An exposed strand flanked by loops and helices poses a mixed chemical problem: its polar groups need new partners when water is displaced, while the nonpolar side chains nearby need a close-fitting cover. The target here, a metallopeptidase from Planctomycetia, presented such a site to a nanobody.

Target sequence: MMILHELAHAYHDQVFGFEHPRIKAAYNRVAAEGIYDSVQRNNGKMERAYGMNNHKEYFAESSEAFFGTNDFYPFDHEQLKRHDPRMDRLLGELWRTAEP

Starting nanobody: QVQLVESGGGSVQAGGSLRLSCAASGNISRIYTMGWFRQGPGKEREGVASIITHNGGTYYTDSVKGRFTISQDNAKNTIYLQMNSLKPEDTAMYFCAGSHYVFVDPDRREYYKYWGRGTQVTVSS

Here is the predicted structure of the unmutated complex.
Amino acid sequence: MMILHELAHAYHDQVFGFEHPRIKAAYNRVAAEGIYDSVQRNNGKMERAYGMNNHKEYFAESSEAFFGTNDFYPFDHEQLKRHDPRMDRLLGELWRTAEP
Amino acid sequence: QVQLVESGGGSVQAGGSLRLSCAASGNISRIYTMGWFRQGPGKEREGVASIITHNGGTYYTDSVKGRFTISQDNAKNTIYLQMNSLKPEDTAMYFCAGSHYVFVDPDRREYYKYWGRGTQVTVSS
């Protein structure tokens, strides 16, 4: 079973390394800001977003919203861009999806 | 403790406009979503619009899309509801509400903890 989440982990590890400093800095910033502490999950419950478990999950969960549909708010790319614009821009750079 | 105070209600002819305000005060640092609800005669309270205070994201029920606009002024800790093209069916008590959660569905009354006393809007035909 192929899922975008596991592909994002593999890309993170093999292309940048899991300790990529800009990803860690972005994670630390939003964790301190608390913008993911109580968000809607796709089952209707309010939870701490799974991406707050660590910086690796933050990258993977944000990538799911960036390319497709995530199971926690922000659920899609438009919501991600509004909610976490710095990570949206960083993902565009890291996945080489820079705009024209 | 959080206080929400609505203002701007009144009577208006169909097709007219009104702007509601809701001033928030008290311990508001953890209010992540605010919204407007309304309750017409003999009806259940229903969601109208919501805004995520952090990022300005707005959500509307279908019955008001294109006619109503929710907005905020974070410097004044105030949200607004601009209501245009009003119809008699919009006649209701309008309530401001606040939540500790971040969510996108405006019609989820159970997500809101704090409520104002309401302001009456009456639209005559």

All structures and binding effects were computed, and none was tested by experiment. Numbering is sequential along each chain, with no antibody scheme applied.

At the start, the binder's CDR3 lay along target Ser38 to Gln40 and reached Gly44, Met46 and Tyr73. Its CDR2 met target Ile35, Tyr73, Arg82 and His83. Each design was compared with the best so far, called the baseline.

Arginine in place of Tyr32, in the binder's CDR1, was predicted to improve binding. The tyrosine had made no consistent contact, whereas arginine grazed target Glu33 and Gly34, perhaps drawn by the glutamate's negative charge. This design became the baseline.

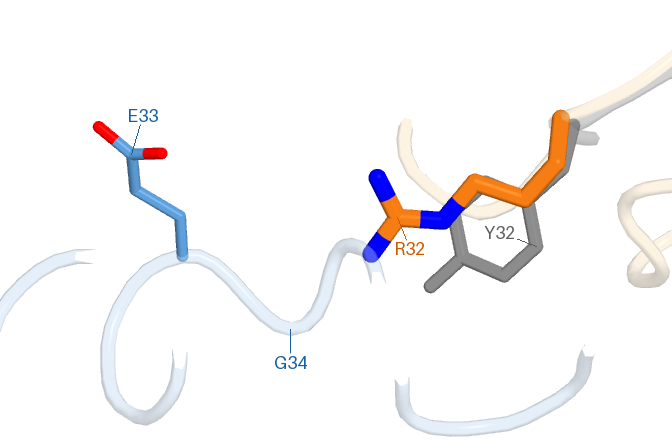
Arginine (orange) in place of binder Tyr32 (gray), with target Glu33 and Gly34 (blue). Only one of the repeated predictions is pictured each time, with dashes for its possible hydrogen bonds; the discussion ignores those that don't recur across predictions.

Lysine in place of Arg32 was predicted to be neutral. It kept the charge but lost the light touch on target Glu33 and Gly34, suggesting that charge mattered more than direct contact. Arginine stayed.

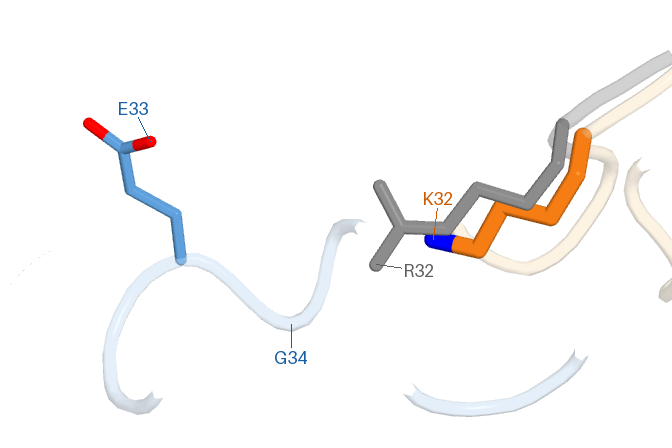
Lysine in place of binder Arg32, with target Glu33 and Gly34.

Tryptophan in place of Tyr111, in CDR3, left predicted affinity about the same. Tyrosine had hydrogen-bonded to the backbone of target Gly44 and rested against Met46. Tryptophan lost that bond but covered Gln40, Gly44 and Met46, possibly an even trade. Tyrosine was retained.

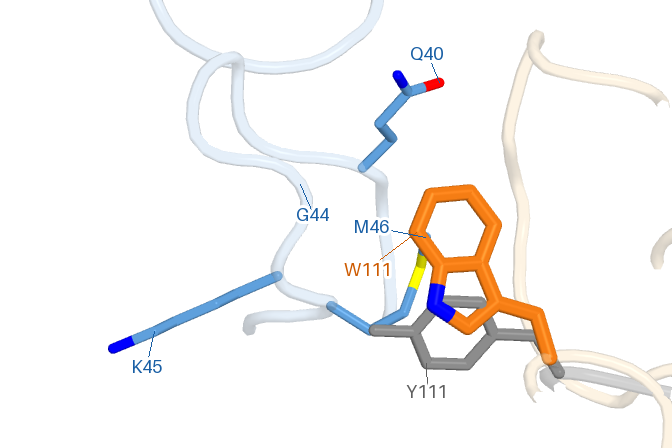
Tryptophan in place of binder Tyr111, with target Gln40, Gly44, Lys45 and Met46.

Histidine in place of Val102, in CDR3, was predicted to impair binding severely. Valine had sat against target Val39 and Tyr73 while its backbone paired with those of Ser38 and Gln40. The variant could not be placed reliably, but a polar imidazole plausibly suited this largely nonpolar spot poorly.

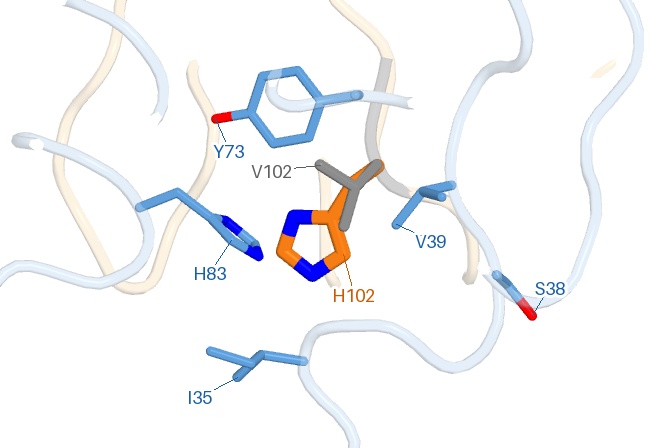
Histidine in place of binder Val102, laid onto the baseline pose, with target Ile35, Val39, Tyr73 and His83.

With glutamate in place of His100 and leucine in place of Phe103, both in CDR3, predicted affinity fell. His100 had only brushed target Ser38, while the phenyl ring had lain against Gln40 and Met46. The new binding geometry was uncertain, and this design alone could not apportion the loss.

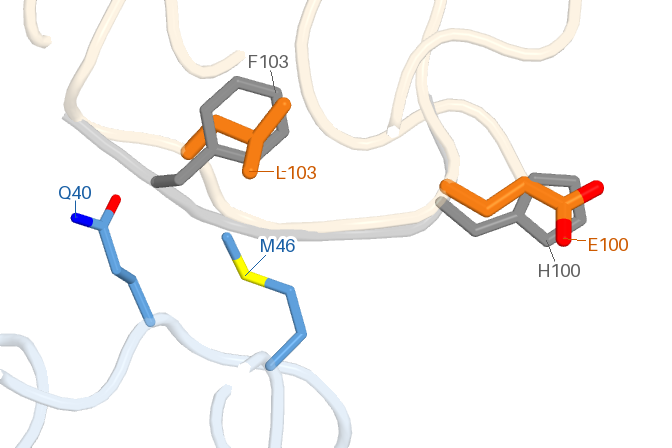
Glutamate and leucine in place of binder His100 and Phe103, with target Gln40 and Met46.

Leucine in place of Tyr101, in CDR3, was predicted to be strongly deleterious. The tyrosine had leaned on target Ser38 and Met46. No dependable model of the variant complex emerged, though a branched aliphatic group may have been a poor substitute for a flat ring with a polar edge.

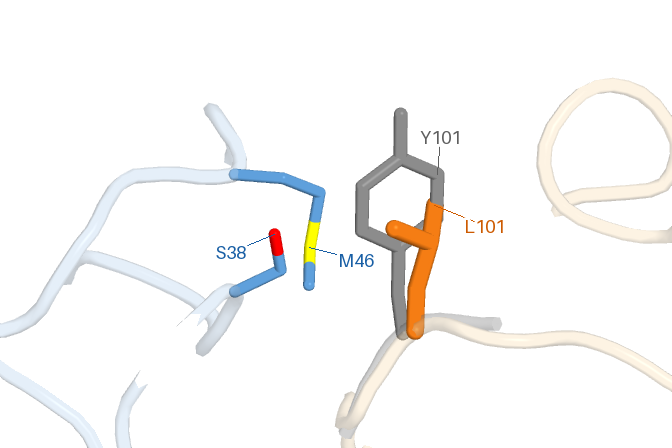
Leucine in place of binder Tyr101, with target Ser38 and Met46.

A design with tryptophan in place of Asn55, in CDR2, and leucine in place of Tyr111 was predicted to bind far worse. Asparagine had hydrogen-bonded to target Tyr73 and His83 and lain against Arg82. Tryptophan might have crowded that space, and leucine lacked the hydroxyl for bonding to target Gly44. With the pose unresolved, neither explanation could be singled out.

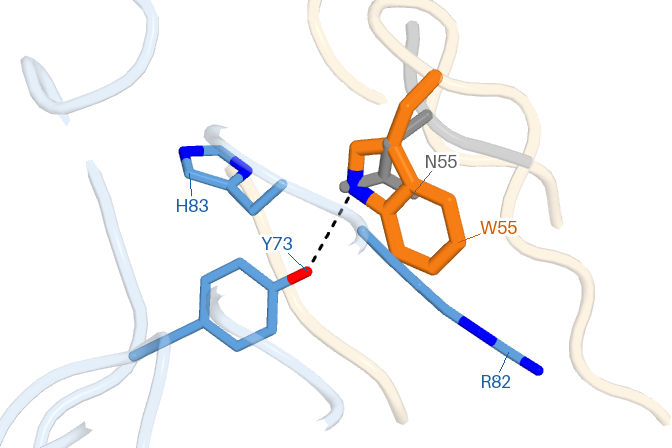
Tryptophan in place of binder Asn55, with target Tyr73, Arg82 and His83.

With arginine in place of Gly57, in CDR2, predicted affinity fell sharply. Glycine had just reached target Arg82, and the variant had no trustworthy placement. Charge repulsion, added bulk or the loss of glycine's backbone freedom could each have contributed.

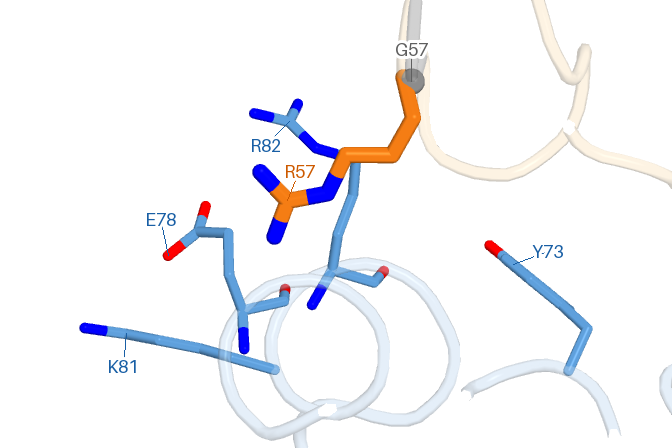
Arginine in place of binder Gly57, laid onto the baseline pose, with target Tyr73, Glu78, Lys81 and Arg82.

Leucine in place of Phe103, now alone, was predicted to impair binding greatly. Its contacts could not be assigned, but hydrophobicity alone seemed insufficient against target Gln40 and Met46, whose amide and sulfur can both interact favorably with an aromatic face. The contacts did not explain why the earlier pairing with binder Glu100 had been less damaging.

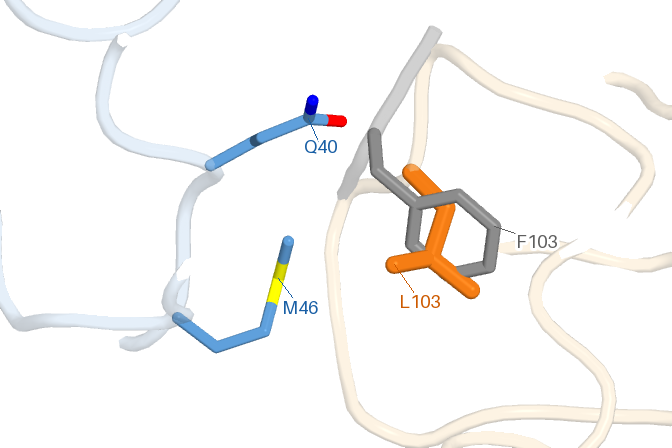
Leucine in place of binder Phe103, with target Gln40 and Met46.

Valine in place of Ile52, in CDR2, together with arginine in place of Tyr111, was predicted to be highly deleterious. Valine shortened a side chain that had pressed on target Tyr73, and arginine put a flexible cation where a ring had covered Met46. The complex was too uncertain to separate these effects.

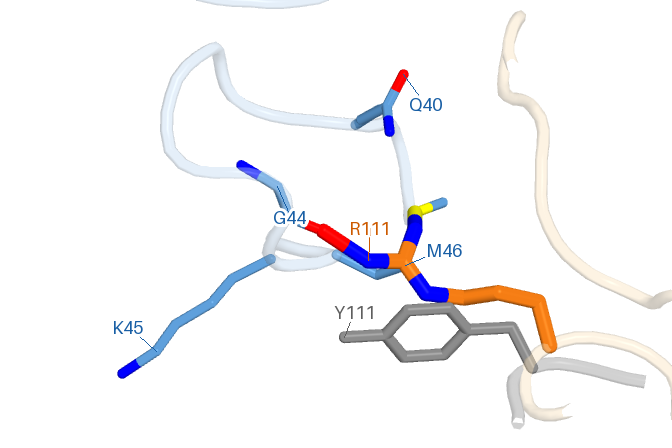
Arginine in place of binder Tyr111, with target Gln40, Gly44, Lys45 and Met46.

Phenylalanine in place of Arg32 and threonine in place of Val104, in CDR3, together lowered predicted affinity steeply. Valine had touched target Tyr73 and bonded to Gln40 through its backbone. The new contacts were unclear, so the cost could have come from losing the charge near target Glu33, from a hydroxyl facing Tyr73, or both. The baseline still carried only the Arg32 mutation.

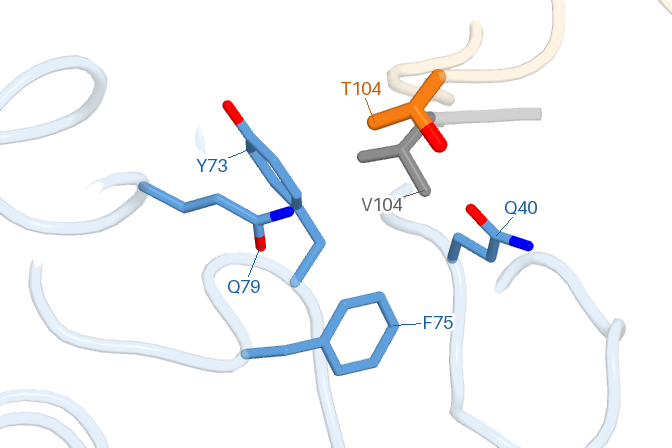
Threonine in place of binder Val104, with target Gln40, Tyr73, Phe75 and Gln79.

Phenylalanine in place of Val102 was predicted to be beneficial. It preserved the backbone pairing with target Ser38 and Gln40 and the contact with Val39 and Tyr73, while extending to Ile35 and His83. The site apparently had room for a ring, which suggested that histidine's problem had been polarity. This became the baseline.

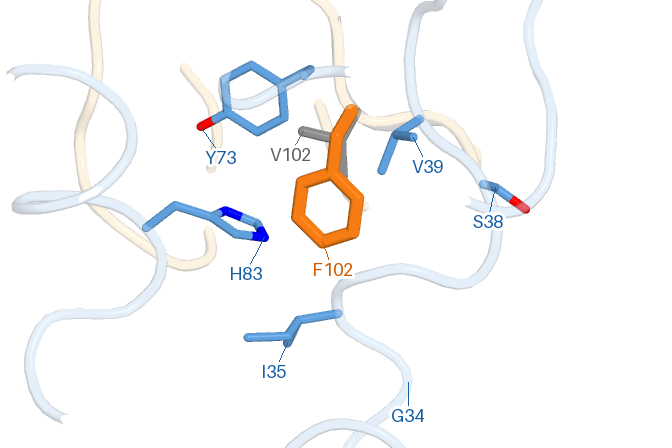
Phenylalanine in place of binder Val102, with target Ile35, Val39, Tyr73 and His83.

With histidine in place of Tyr101, predicted affinity rose. Histidine stayed against target Ser38 and Met46 and added a hydrogen bond to Ser38. Unlike leucine, it offered both a flat ring and a polar partner for the serine, a likely reason for the gain. The mutation was carried forward.

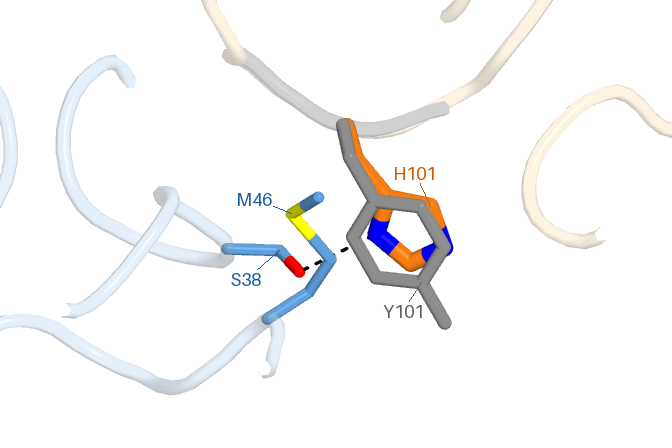
Histidine in place of binder Tyr101, with target Ser38 and Met46.

A design with asparagine in place of Arg30, in CDR1, and valine in place of Asn55 was predicted to bind better, and became the baseline. Neither residue at position 30 engaged the target steadily. Valine remained against target Arg82 and His83 but gave up the hydrogen bonds to Tyr73 and His83. Binder His54 also lost its hold on His83, and binder Tyr111 regained its bond to the Gly44 backbone as binder Arg108 lost one there. Valine may have been cheaper to bury than an amide, but neither mutation was tested alone.

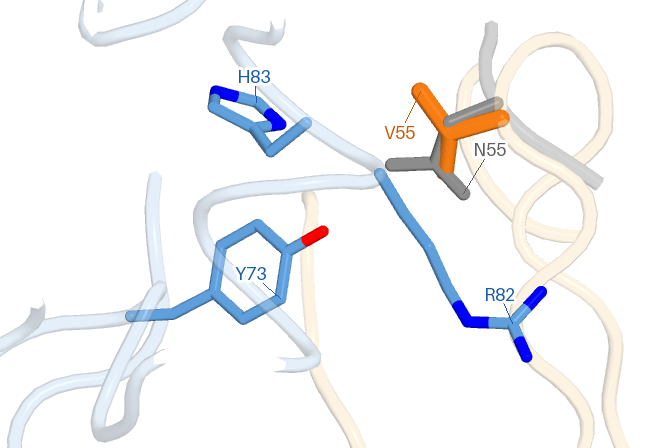
Valine in place of binder Asn55, with target Tyr73, Arg82 and His83.

Histidine in place of Arg32, combined with tyrosine in place of Arg108 in CDR3, was predicted to impair binding severely. Arg108 had merely skimmed target Gly44, whereas tyrosine hydrogen-bonded to Gln40 and lay across Gln40, Gly44 and Met46. However, binder Asp105 lost its bond to Gln40, Tyr111 lost its bond to Gly44, and His32 no longer reached target Glu33 or Gly34. The new ring may have displaced better partners, though the lost positive charges could also have mattered.

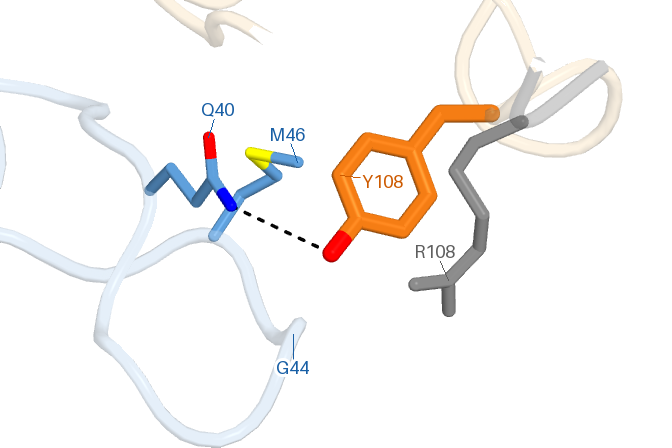
Tyrosine in place of binder Arg108, with target Gln40, Gly44 and Met46.

With asparagine in place of Gly57 and proline in place of Phe102, predicted affinity fell far below the baseline, and no reliable pose emerged. Proline lacked both the aromatic ring and the backbone NH used in strand pairing, while asparagine added bulk near target Arg82. Either could have been responsible.

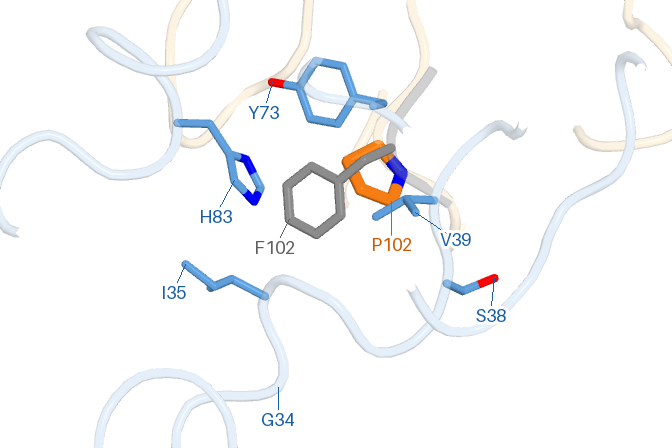
Proline in place of binder Phe102, laid onto the baseline pose, with target Ile35, Ser38, Val39, Tyr73 and His83.

The best design overall carried Asn30, Arg32, Val55, His101 and Phe102. It was predicted to bind far better than the starting nanobody, and its interface was modeled with confidence.

Final sequence: QVQLVESGGGSVQAGGSLRLSCAASGNISNIRTMGWFRQGPGKEREGVASIITHVGGTYYTDSVKGRFTISQDNAKNTIYLQMNSLKPEDTAMYFCAGSHHFFVDPDRREYYKYWGRGTQVTVSS

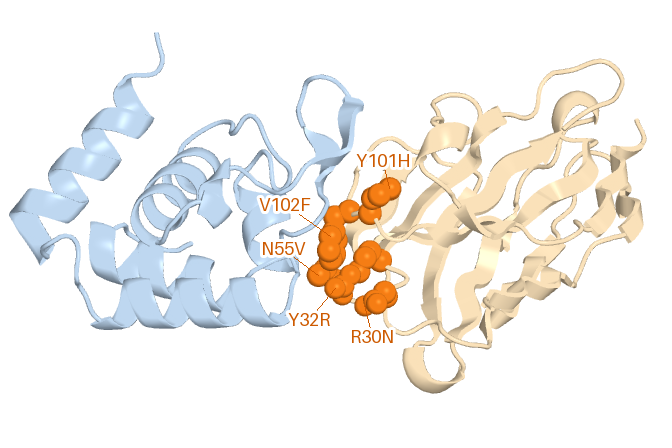
The final complex, with the target pale blue, the binder pale orange and the mutated side chains as orange spheres.

The predictions favored a binder whose CDR3 backbone, at positions 102 and 104, hydrogen-bonded along target Ser38 to Gln40. They preferred a hydrogen-bonding ring at 101, a large nonpolar ring at 102 and an aromatic face at 103. Binder Val104 covered target Tyr73 and Phe75, while Asp105 and Tyr111 supplied hydrogen bonds to target Gln40 and Gly44, with tryptophan tolerated at 111. Outside CDR3, the favored design had aliphatic side chains at 52 and 55, glycine at 57 and a positive charge at 32. The predictions argued against leucine at 101 or 103, histidine at 102 and arginine at 57. Less certainly, since the evidence came from paired mutations, they also disfavored proline at 102, a bulky ring at 55 or 108, and a nonaromatic residue at 111.